A tryptophan, in a loop just past an alanine and a glycine, was the most distinctive residue of this site. Alongside it lay a helical patch of phenylalanine, leucine and lysine. The target was an SCP2 domain-containing protein from Mycolicibacterium goodii, possibly just one domain of it, and the binder was a nanobody of 112 residues. All structures and outcomes here were computational predictions, untested by experiment.

Target sequence: MLREQITALAGAANTRRVAGWTGAVAIVVGEHHWVTCVVGPSAVELSDRSITAPTTLRASSFAALHRWLIDGVDYTHLVASGEFTVLGVYFDVLLLSKVLGLRPDRKASVSR

Starting nanobody: EVQLVESGGGLVQAGGSLRLSCVASGILVEFSVLAWYRQPPGNERDWVATIGGDRTYYADSVKGRFTVSRDNAKNTLYLQMNSLEPEDTATYYCWDVFEEIWGQGTLVTVSS

Folding the sequences together gives this model.
Amino acid sequence: MLREQITALAGAANTRRVAGWTGAVAIVVGEHHWVTCVVGPSAVELSDRSITAPTTLRASSFAALHRWLIDGVDYTHLVASGEFTVLGVYFDVLLLSKVLGLRPDRKASVSR
Amino acid sequence: EVQLVESGGGLVQAGGSLRLSCVASGILVEFSVLAWYRQPPGNERDWVATIGGDRTYYADSVKGRFTVSRDNAKNTLYLQMNSLEPEDTATYYCWDVFEEIWGQGTLVTVSS
């Protein structure tokens, strides 16, 4: 469910929403690497391998990831609750959220 | 309400330099991801440069000639354009990645 969801979000990603930003965010659950999102100029690729990324998003549990990826809870609320920790460059998680469509745009009425 | 106002455009000879400004209100440029785009006559908008945090990104066509920067005290984004060429002729826009707001643009004409 979660892996299928993030795969679908990466497949529908719109990299033009982040104006030329490229980067990588490693997503970790507890102490274990789950997936690294690699944002290139035109596509988002997912790697099951732990690759070097400047930023790590640590989820306390898979339930926290479910709240983000499925329930549509904004990641900043999950940081505030302690369910998410951002290690490194915190702008990168915001940019990843935008490219994956997990953050409403200014005039969006519906978010995924 | 977020507003972005570009200025500093004009007519310049090839090989010359020009500095564009984008004054922001309703956001703080220090905590934003901001970009420059340009629209050549009769063409679509093309990405030029982006600044966010301590990182800058440039389109290949402007690398080494253009520099994006900001002045947090003046809440202003800058684009320093050097070694200008006739193909740099365009209306230049600033754009906020998070708010998805455009400025009104400033025209740059580079004559041979």
């Amino acid at each position: 469910m979660l892996r299928e969801q993030i795969t679908a979000l990466a497949g529908a990603a719109n990299t033009r929403r982040v104006a030329g930003w490229t980067g990588a965010v490693a997503i970790v659950v507890g102490e274990h690497h789950w997936v690294t999102c690699v944002v290139g100029p035109s596509a988002v690729e997912l790697s099951d391998r732990s690759i070097t990324a400047p930023t790590t998003l640590r989820a306390s549990s898979f339930a926290a990831l479910h709240r983000w990826l499925i329930d549509g809870v904004d990641y900043t609320h999950l940081v505030a609750s302690g369910e998410f920790t951002v290690l490194g460059v915190y702008f990168d998680v915001l940019l990843l959220s935008k490219v994956l469509g997990l953050r409403p745009d200014r005039k969006a009425s519906v978010s995924r | 309400e977020v507003q972005l106002v570009e200025s500093g455009g004009g007519l310049v000879q090839a090989g010359g330099s020009l500095r564009l400004s984008c004054v922001a209100s309703g956001i703080l440029v220090e905590f934003s991801v901001l970009a420059w785009y340009r629209q050549p006559p009769g063409n679509e908008r093309d990405w030029v440069a982006t600044i966010g945090g301590d990182r800058t990104y440039y389109a290949d066509s402007v690398k080494g000639r253009f520099t994006v920067s900001r002045d947090n005290a003046k809440n202003t984004l800058y684009l320093q354009m050097n070694s200008l060429e006739p193909e740099d002729t365009a209306t230049y826009y600033c754009w906020d990645v998070f708010e998805e707001i455009w400025g009104q643009g400033t025209l740059v004409t580079v004559s041979s």

Residues were numbered sequentially along each chain, without an antibody numbering scheme. At the start, the nanobody's Y37, W47 and T50 gathered around target A19, the last two hydrogen bonding to its backbone, while Y57 lay against target W21. Binder V33, V97 and F98 met the helical patch, and binder R55 and E100 formed salt bridges with target D92 and K98, respectively. Each mutant was compared with the best design so far, the parent sequence.

## Mutant 1

The first mutant combined Y57->M in CDR2 with E100->R in CDR3, and it was predicted to bind more weakly. Y57 had rested on target W21, and E100 had paired with target K98. The mutant could not be placed with confidence, so its contacts were unknown. Losing the ring and putting a positive charge opposite a lysine were both plausible costs.

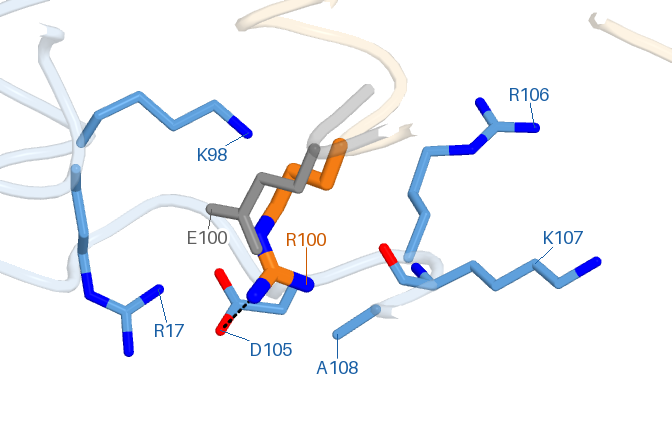
E100->R near target K98, D105 and R106, with the old side chain in gray, the new one in orange and target residues in blue. The close-ups each come from a single predicted structure, whose polar contacts are dashed; the text counts only contacts that most of the models share.

## Mutant 2

Together, F98->W and I101->M in CDR3 were predicted to be deleterious. F98 had nestled against target F91, L94 and L95, whereas I101 had no consistent contact. No reliable pose emerged. Tryptophan may have been too bulky for the patch, although the second substitution could have contributed.

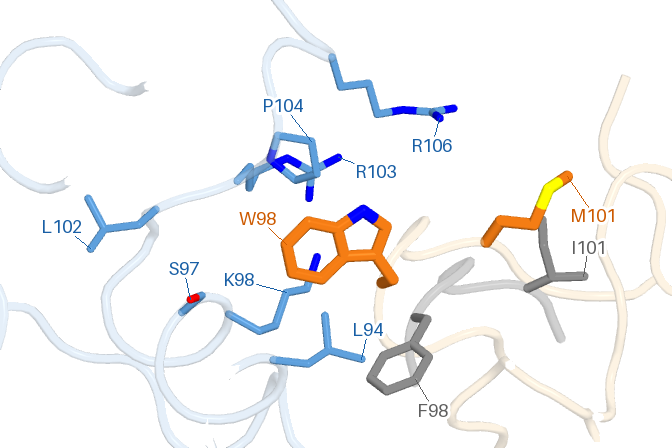
F98->W and I101->M, with target L94, K98, P104 and R106.

## Mutant 3

With F98->Y alone, predicted affinity fell, and the binding mode was uncertain. The only addition was a hydroxyl, on a ring that had faced target F91, L94 and L95. That greasy surface probably offered little room or reward for a polar group.

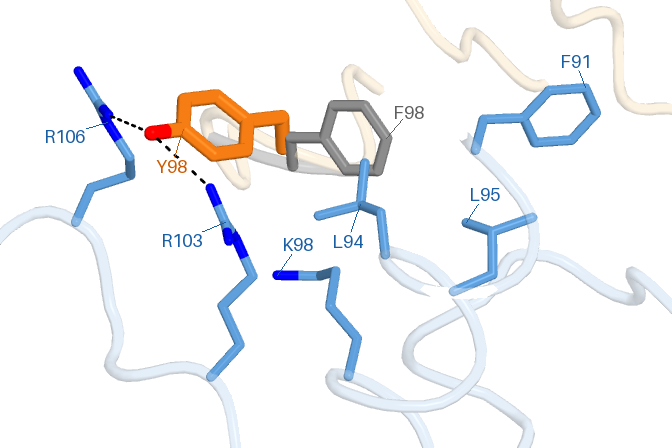
F98->Y beside target F91, L94 and L95.

## Mutant 4

F98->M was predicted to boost binding. Of the ring's partners on the target, F91, L94 and L95, methionine kept only L94, but binder E100 gained a hydrogen bond to the backbone of target R106. A flexible hydrophobic chain may have let CDR3 settle better than the aromatic rings did. This mutant became the parent sequence.

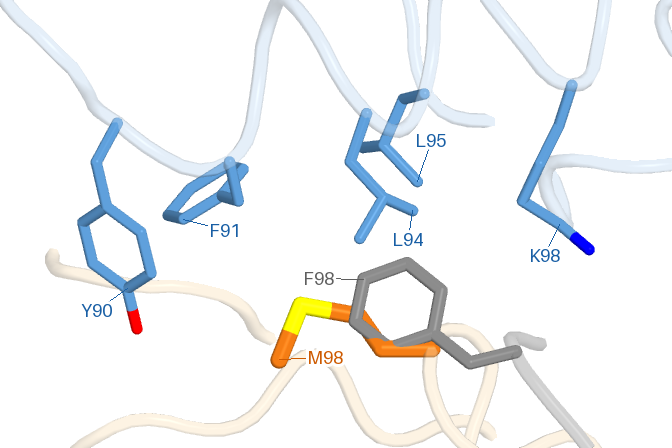
F98->M beside target F91, L94, L95 and K98.

## Mutant 5

Pairing T50->P with Y57->R in CDR2 was predicted to diminish binding sharply. T50 had hydrogen bonded to the backbone of target A19. In this parent, Y57 lay on target G20 and W21 and bonded to the backbone of T22. The mutant had no dependable pose. Proline lacks threonine's hydroxyl and arginine lacks tyrosine's ring, so either could have loosened the hold on this loop.

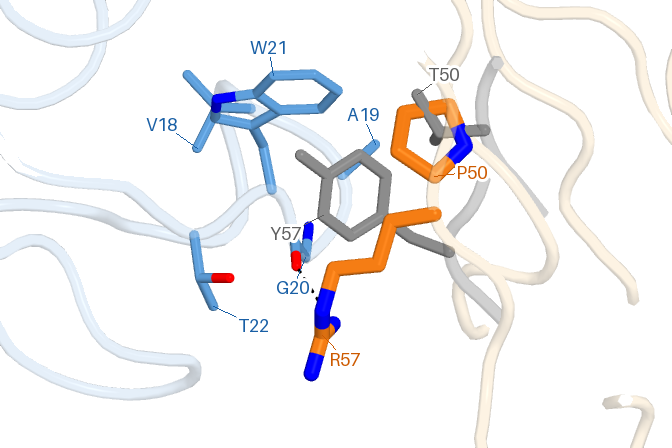
T50->P and Y57->R along the target stretch from V18 to T22.

## Mutant 6

A mutant carrying G52->A and Y57->N, both in CDR2, was predicted to bind much more weakly, and its placement was unresolved. G52 had only grazed target F91, while Y57 had covered target G20 and W21. Small, polar asparagine seemed a poor replacement for that broad surface, but its effect was not separated from the alanine's.

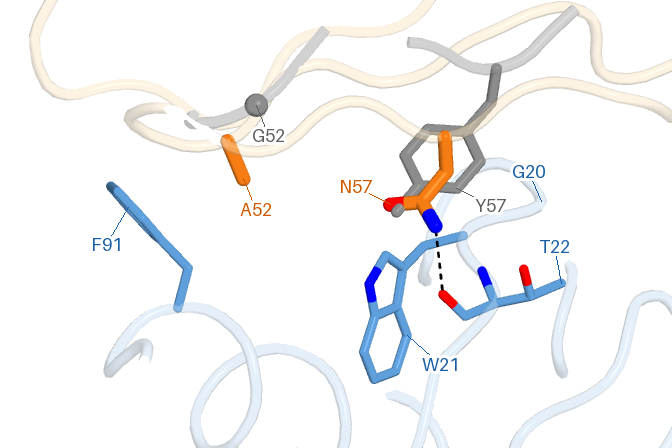
G52->A and Y57->N, with target G20, W21, T22 and F91.

## Mutant 7

Predicted affinity fell steeply when Y57->N was joined by E99->R in CDR3. Again no trustworthy pose was found. Besides removing the ring beside target W21, this mutant put a positive charge where E99 had formed a salt bridge with target R106. Repulsion between the arginines may have added to the cost.

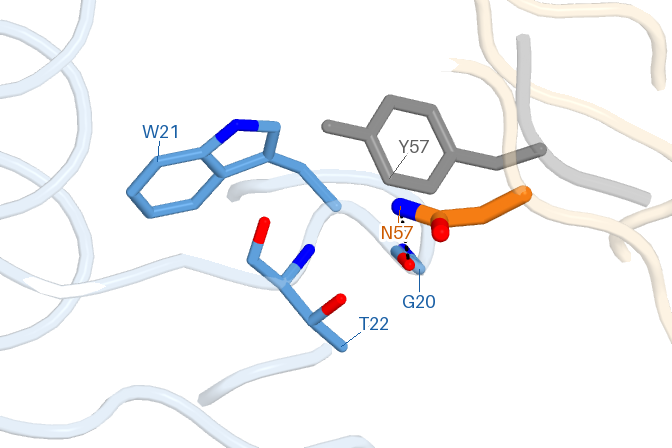
Y57->N beside target G20, W21 and T22.

## Mutant 8

F31->L in CDR1 and V97->L in CDR3 were jointly predicted to diminish binding. L31 brushed target F91, where phenylalanine had made no lasting contact. V97 had leaned on target V18, and the longer leucine also reached A19, L95 and K98, while binder W95 gained contact with target A19. These added contacts did not explain the decline, and the parent sequence stayed.

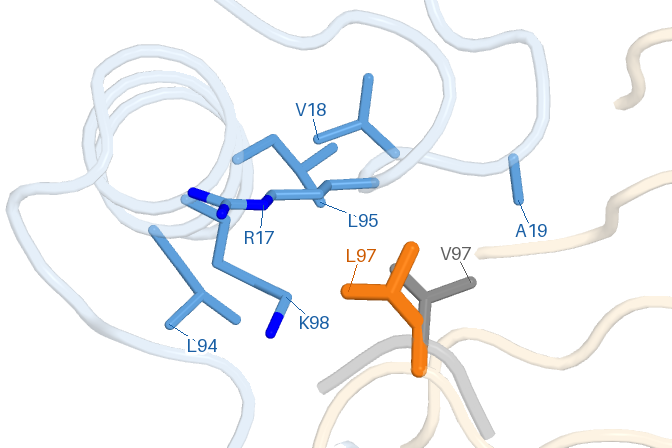
V97->L among target V18, A19, L95 and K98.

## Mutant 9

The CDR2 pair G52->P and Y57->F was predicted to be beneficial. Where glycine had skimmed target F91, proline packed against target L95. F57 lost the tyrosine's contact with target G20 and its hydrogen bond, but lay against W21 and T22. Binder T50 also gained packing on target A19, and binder M98 on target K98.

Proline may have stiffened the loop while adding nonpolar surface, and phenylalanine preserved the ring, though neither was tested alone. Both substitutions entered the parent sequence.

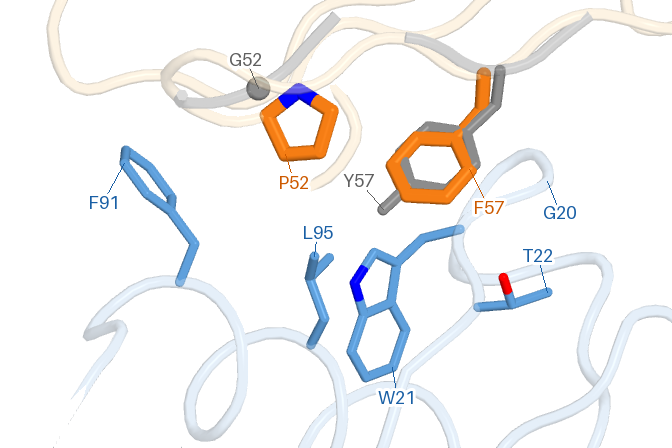
G52->P and Y57->F, with target W21, T22, F91 and L95.

## Mutant 10

On its own, V33->L in CDR1 was predicted to be strongly deleterious. Valine had fitted against target F91 and L95, and with leucine the nanobody could no longer be positioned reliably. Since both are hydrophobic, the likely problem was shape, with too little room for a longer side chain.

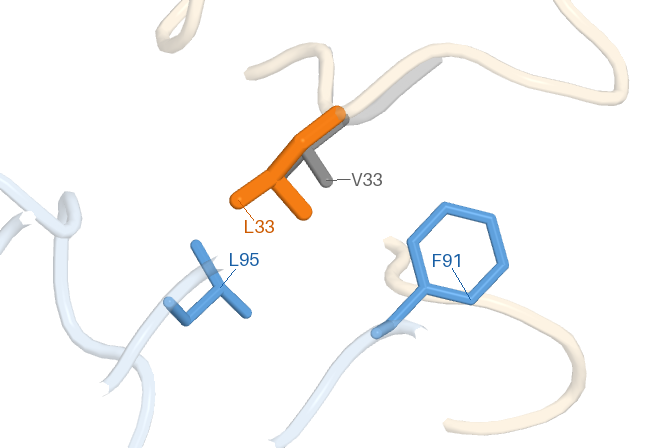
V33->L beside target F91 and L95, with the mutant laid onto the parent's pose.

## Mutant 11

With P52->L in CDR2 and E100->H in CDR3, the nanobody was predicted to bind far more weakly, and its pose was in doubt. P52 had sat against target L95. E100 had paired with target K98, though it also lay near the like charge of target D105. Any relief of that repulsion apparently did not offset giving up the salt bridge, the proline or both.

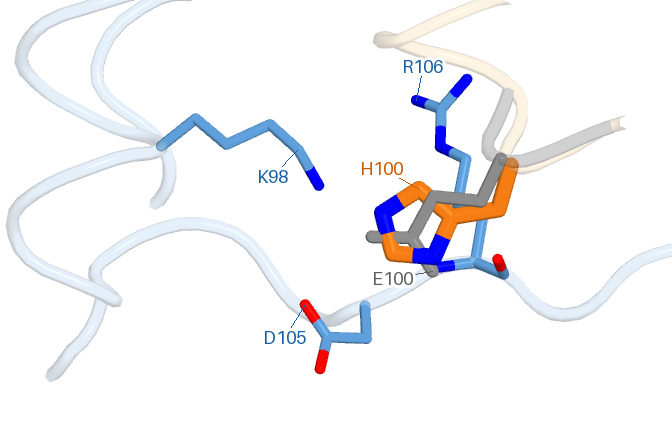
E100->H near target K98, D105 and R106, with the mutant superimposed on the parent's pose.

## Mutant 12

Predicted affinity rose with F31->L in CDR1 and E99->M in CDR3. L31 kept a glancing contact with target F91 and added light ones with A108 and S109. M99 traded the salt bridge to target R106 for packing against R106 and V110, and the backbone of binder V97 gained a hydrogen bond to target K98.

An arginine has a nonpolar stem as well as a charged tip, which may have suited methionine. F31->L had also appeared in mutant 8, but with a different partner and parent, so the credit could not be divided. Both substitutions were carried forward.

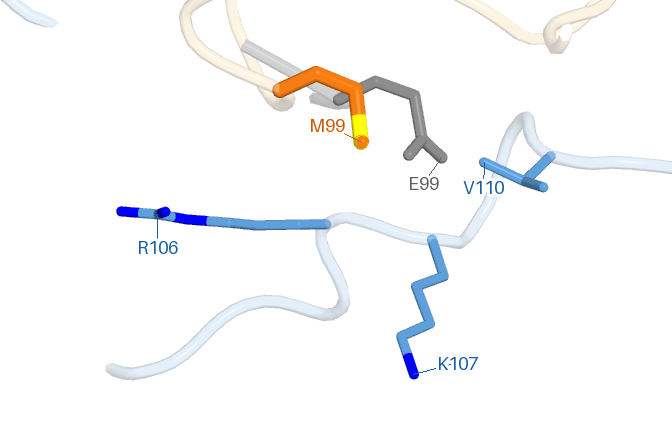
E99->M beside target R106, K107 and V110.

## Mutant 13

Combining A35->Y in CDR1 with E100->I in CDR3 was predicted to diminish binding greatly. No convincing pose was obtained. A35 had just reached target A19, so tyrosine may have crowded a residue already surrounded by the nanobody. Isoleucine, meanwhile, could not keep the salt bridge from E100 to target K98.

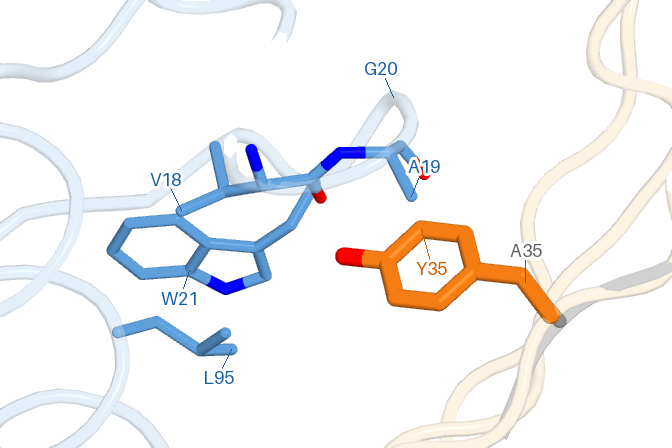
A35->Y near target A19, G20 and W21, with the mutant overlaid on the parent's pose.

## Mutant 14

The single CDR1 substitution S32->I was predicted to be deleterious. Serine had lightly touched target F91 and S109, and isoleucine retained only the slight contact with F91. Binder V97 also shifted its packing from target K98 to V18. The bulkier residue may have nudged the neighboring loop without gaining useful contact itself.

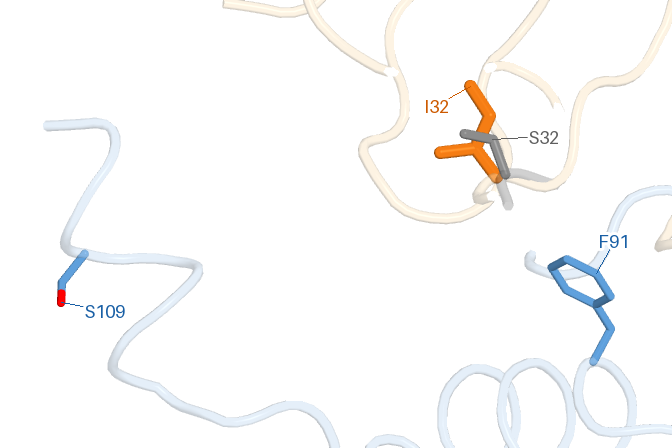
S32->I with target F91 and S109.

## Mutant 15

L31->V and V33->M, both in CDR1, brought a large fall in predicted affinity and left the binding mode unclear. L31 had made only faint contacts with target F91, A108 and S109, whereas V33 had packed against F91 and L95. A longer side chain at position 33 was the likelier cause, given mutant 10, though L31->V may have played a part.

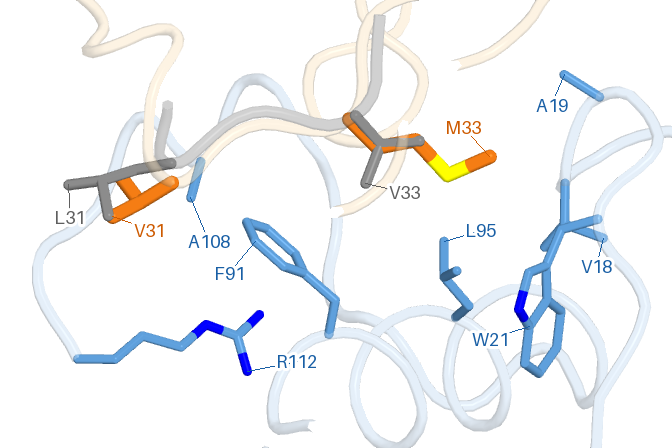
L31->V and V33->M, with target F91, L95 and A108.

## Mutant 16

F57->Y and M98->F restored starting residues in CDR2 and CDR3, and the mutant was predicted to bind much more weakly. Y57 stayed on target W21 and exchanged packing on T22 for a hydrogen bond to its backbone. M98 had touched target L94, K98 and P104, while F98 met L94 and L95, and binder E100 gained packing on target K98. The direction agreed with mutant 4, but the contacts did not account for the size of the loss.

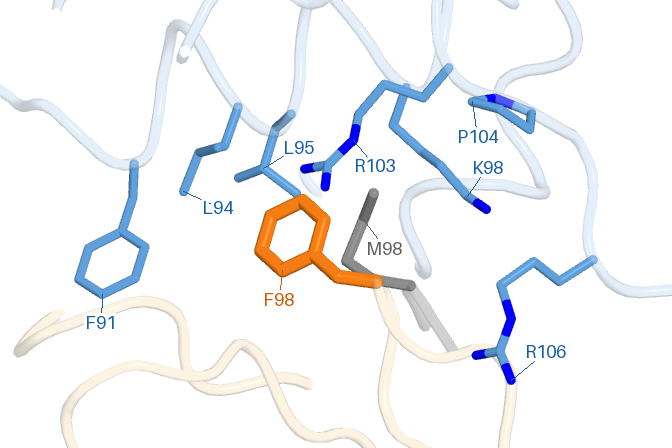
M98->F among target L94, L95, K98 and P104.

## Mutant 17

G26->Y in CDR1 was predicted to be highly deleterious. Glycine had grazed target V110 and S111, whereas tyrosine found no stable partner and the nanobody shifted on the target. The loop may have needed glycine's small size or backbone freedom.

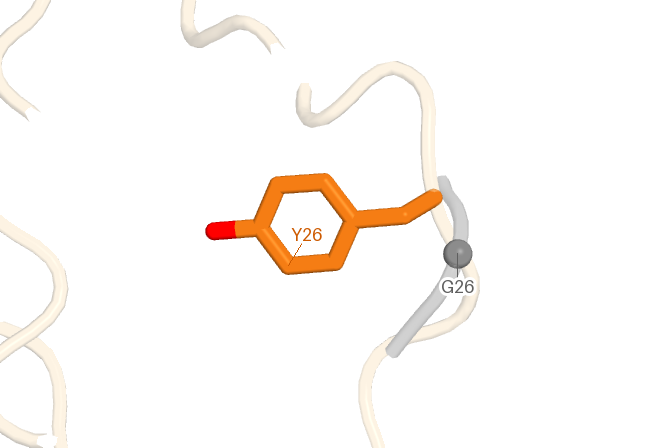
G26->Y, with no target residue close enough to be drawn.

## What the target favored

Mutant 12 was the best design overall, carrying F31->L, G52->P, Y57->F, F98->M and E99->M. It was predicted to bind far more tightly than the starting nanobody, with moderate confidence in the modelled interface.

Final nanobody: EVQLVESGGGLVQAGGSLRLSCVASGILVELSVLAWYRQPPGNERDWVATIPGDRTFYADSVKGRFTVSRDNAKNTLYLQMNSLEPEDTATYYCWDVMMEIWGQGTLVTVSS

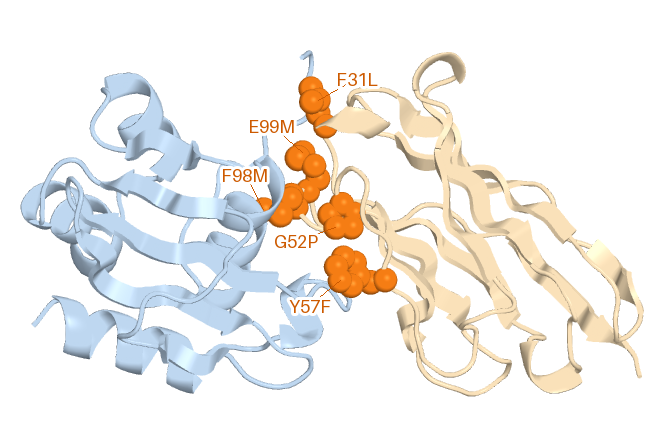
The final complex, with the target in pale blue, the binder in pale orange and side chains that differ from the start as orange spheres.

At the target loop from A19 to T22, the predictions favored an aromatic ring at binder position 57, with Y37, W47 and T50 around target A19. Against target F91 and L95, they favored compact nonpolar residues, valine at 33 and proline at 52. In CDR3, the best design placed flexible methionines at 98 and 99, against target L94, K98, P104, R106 and V110, while the V97 backbone and acidic E100 engaged target K98. Binder I27 packed on target S109, and L28 bonded to it backbone to backbone.

The clearest things to avoid, on predictions for single substitutions, were a longer side chain at 33, an aromatic ring at 98, and added bulk at 26 or 32. Paired substitutions also argued, less firmly, against losing the ring at 57 or the acid at 100, putting proline at 50, enlarging 35 or 97, and placing positive charges opposite target K98 and R106.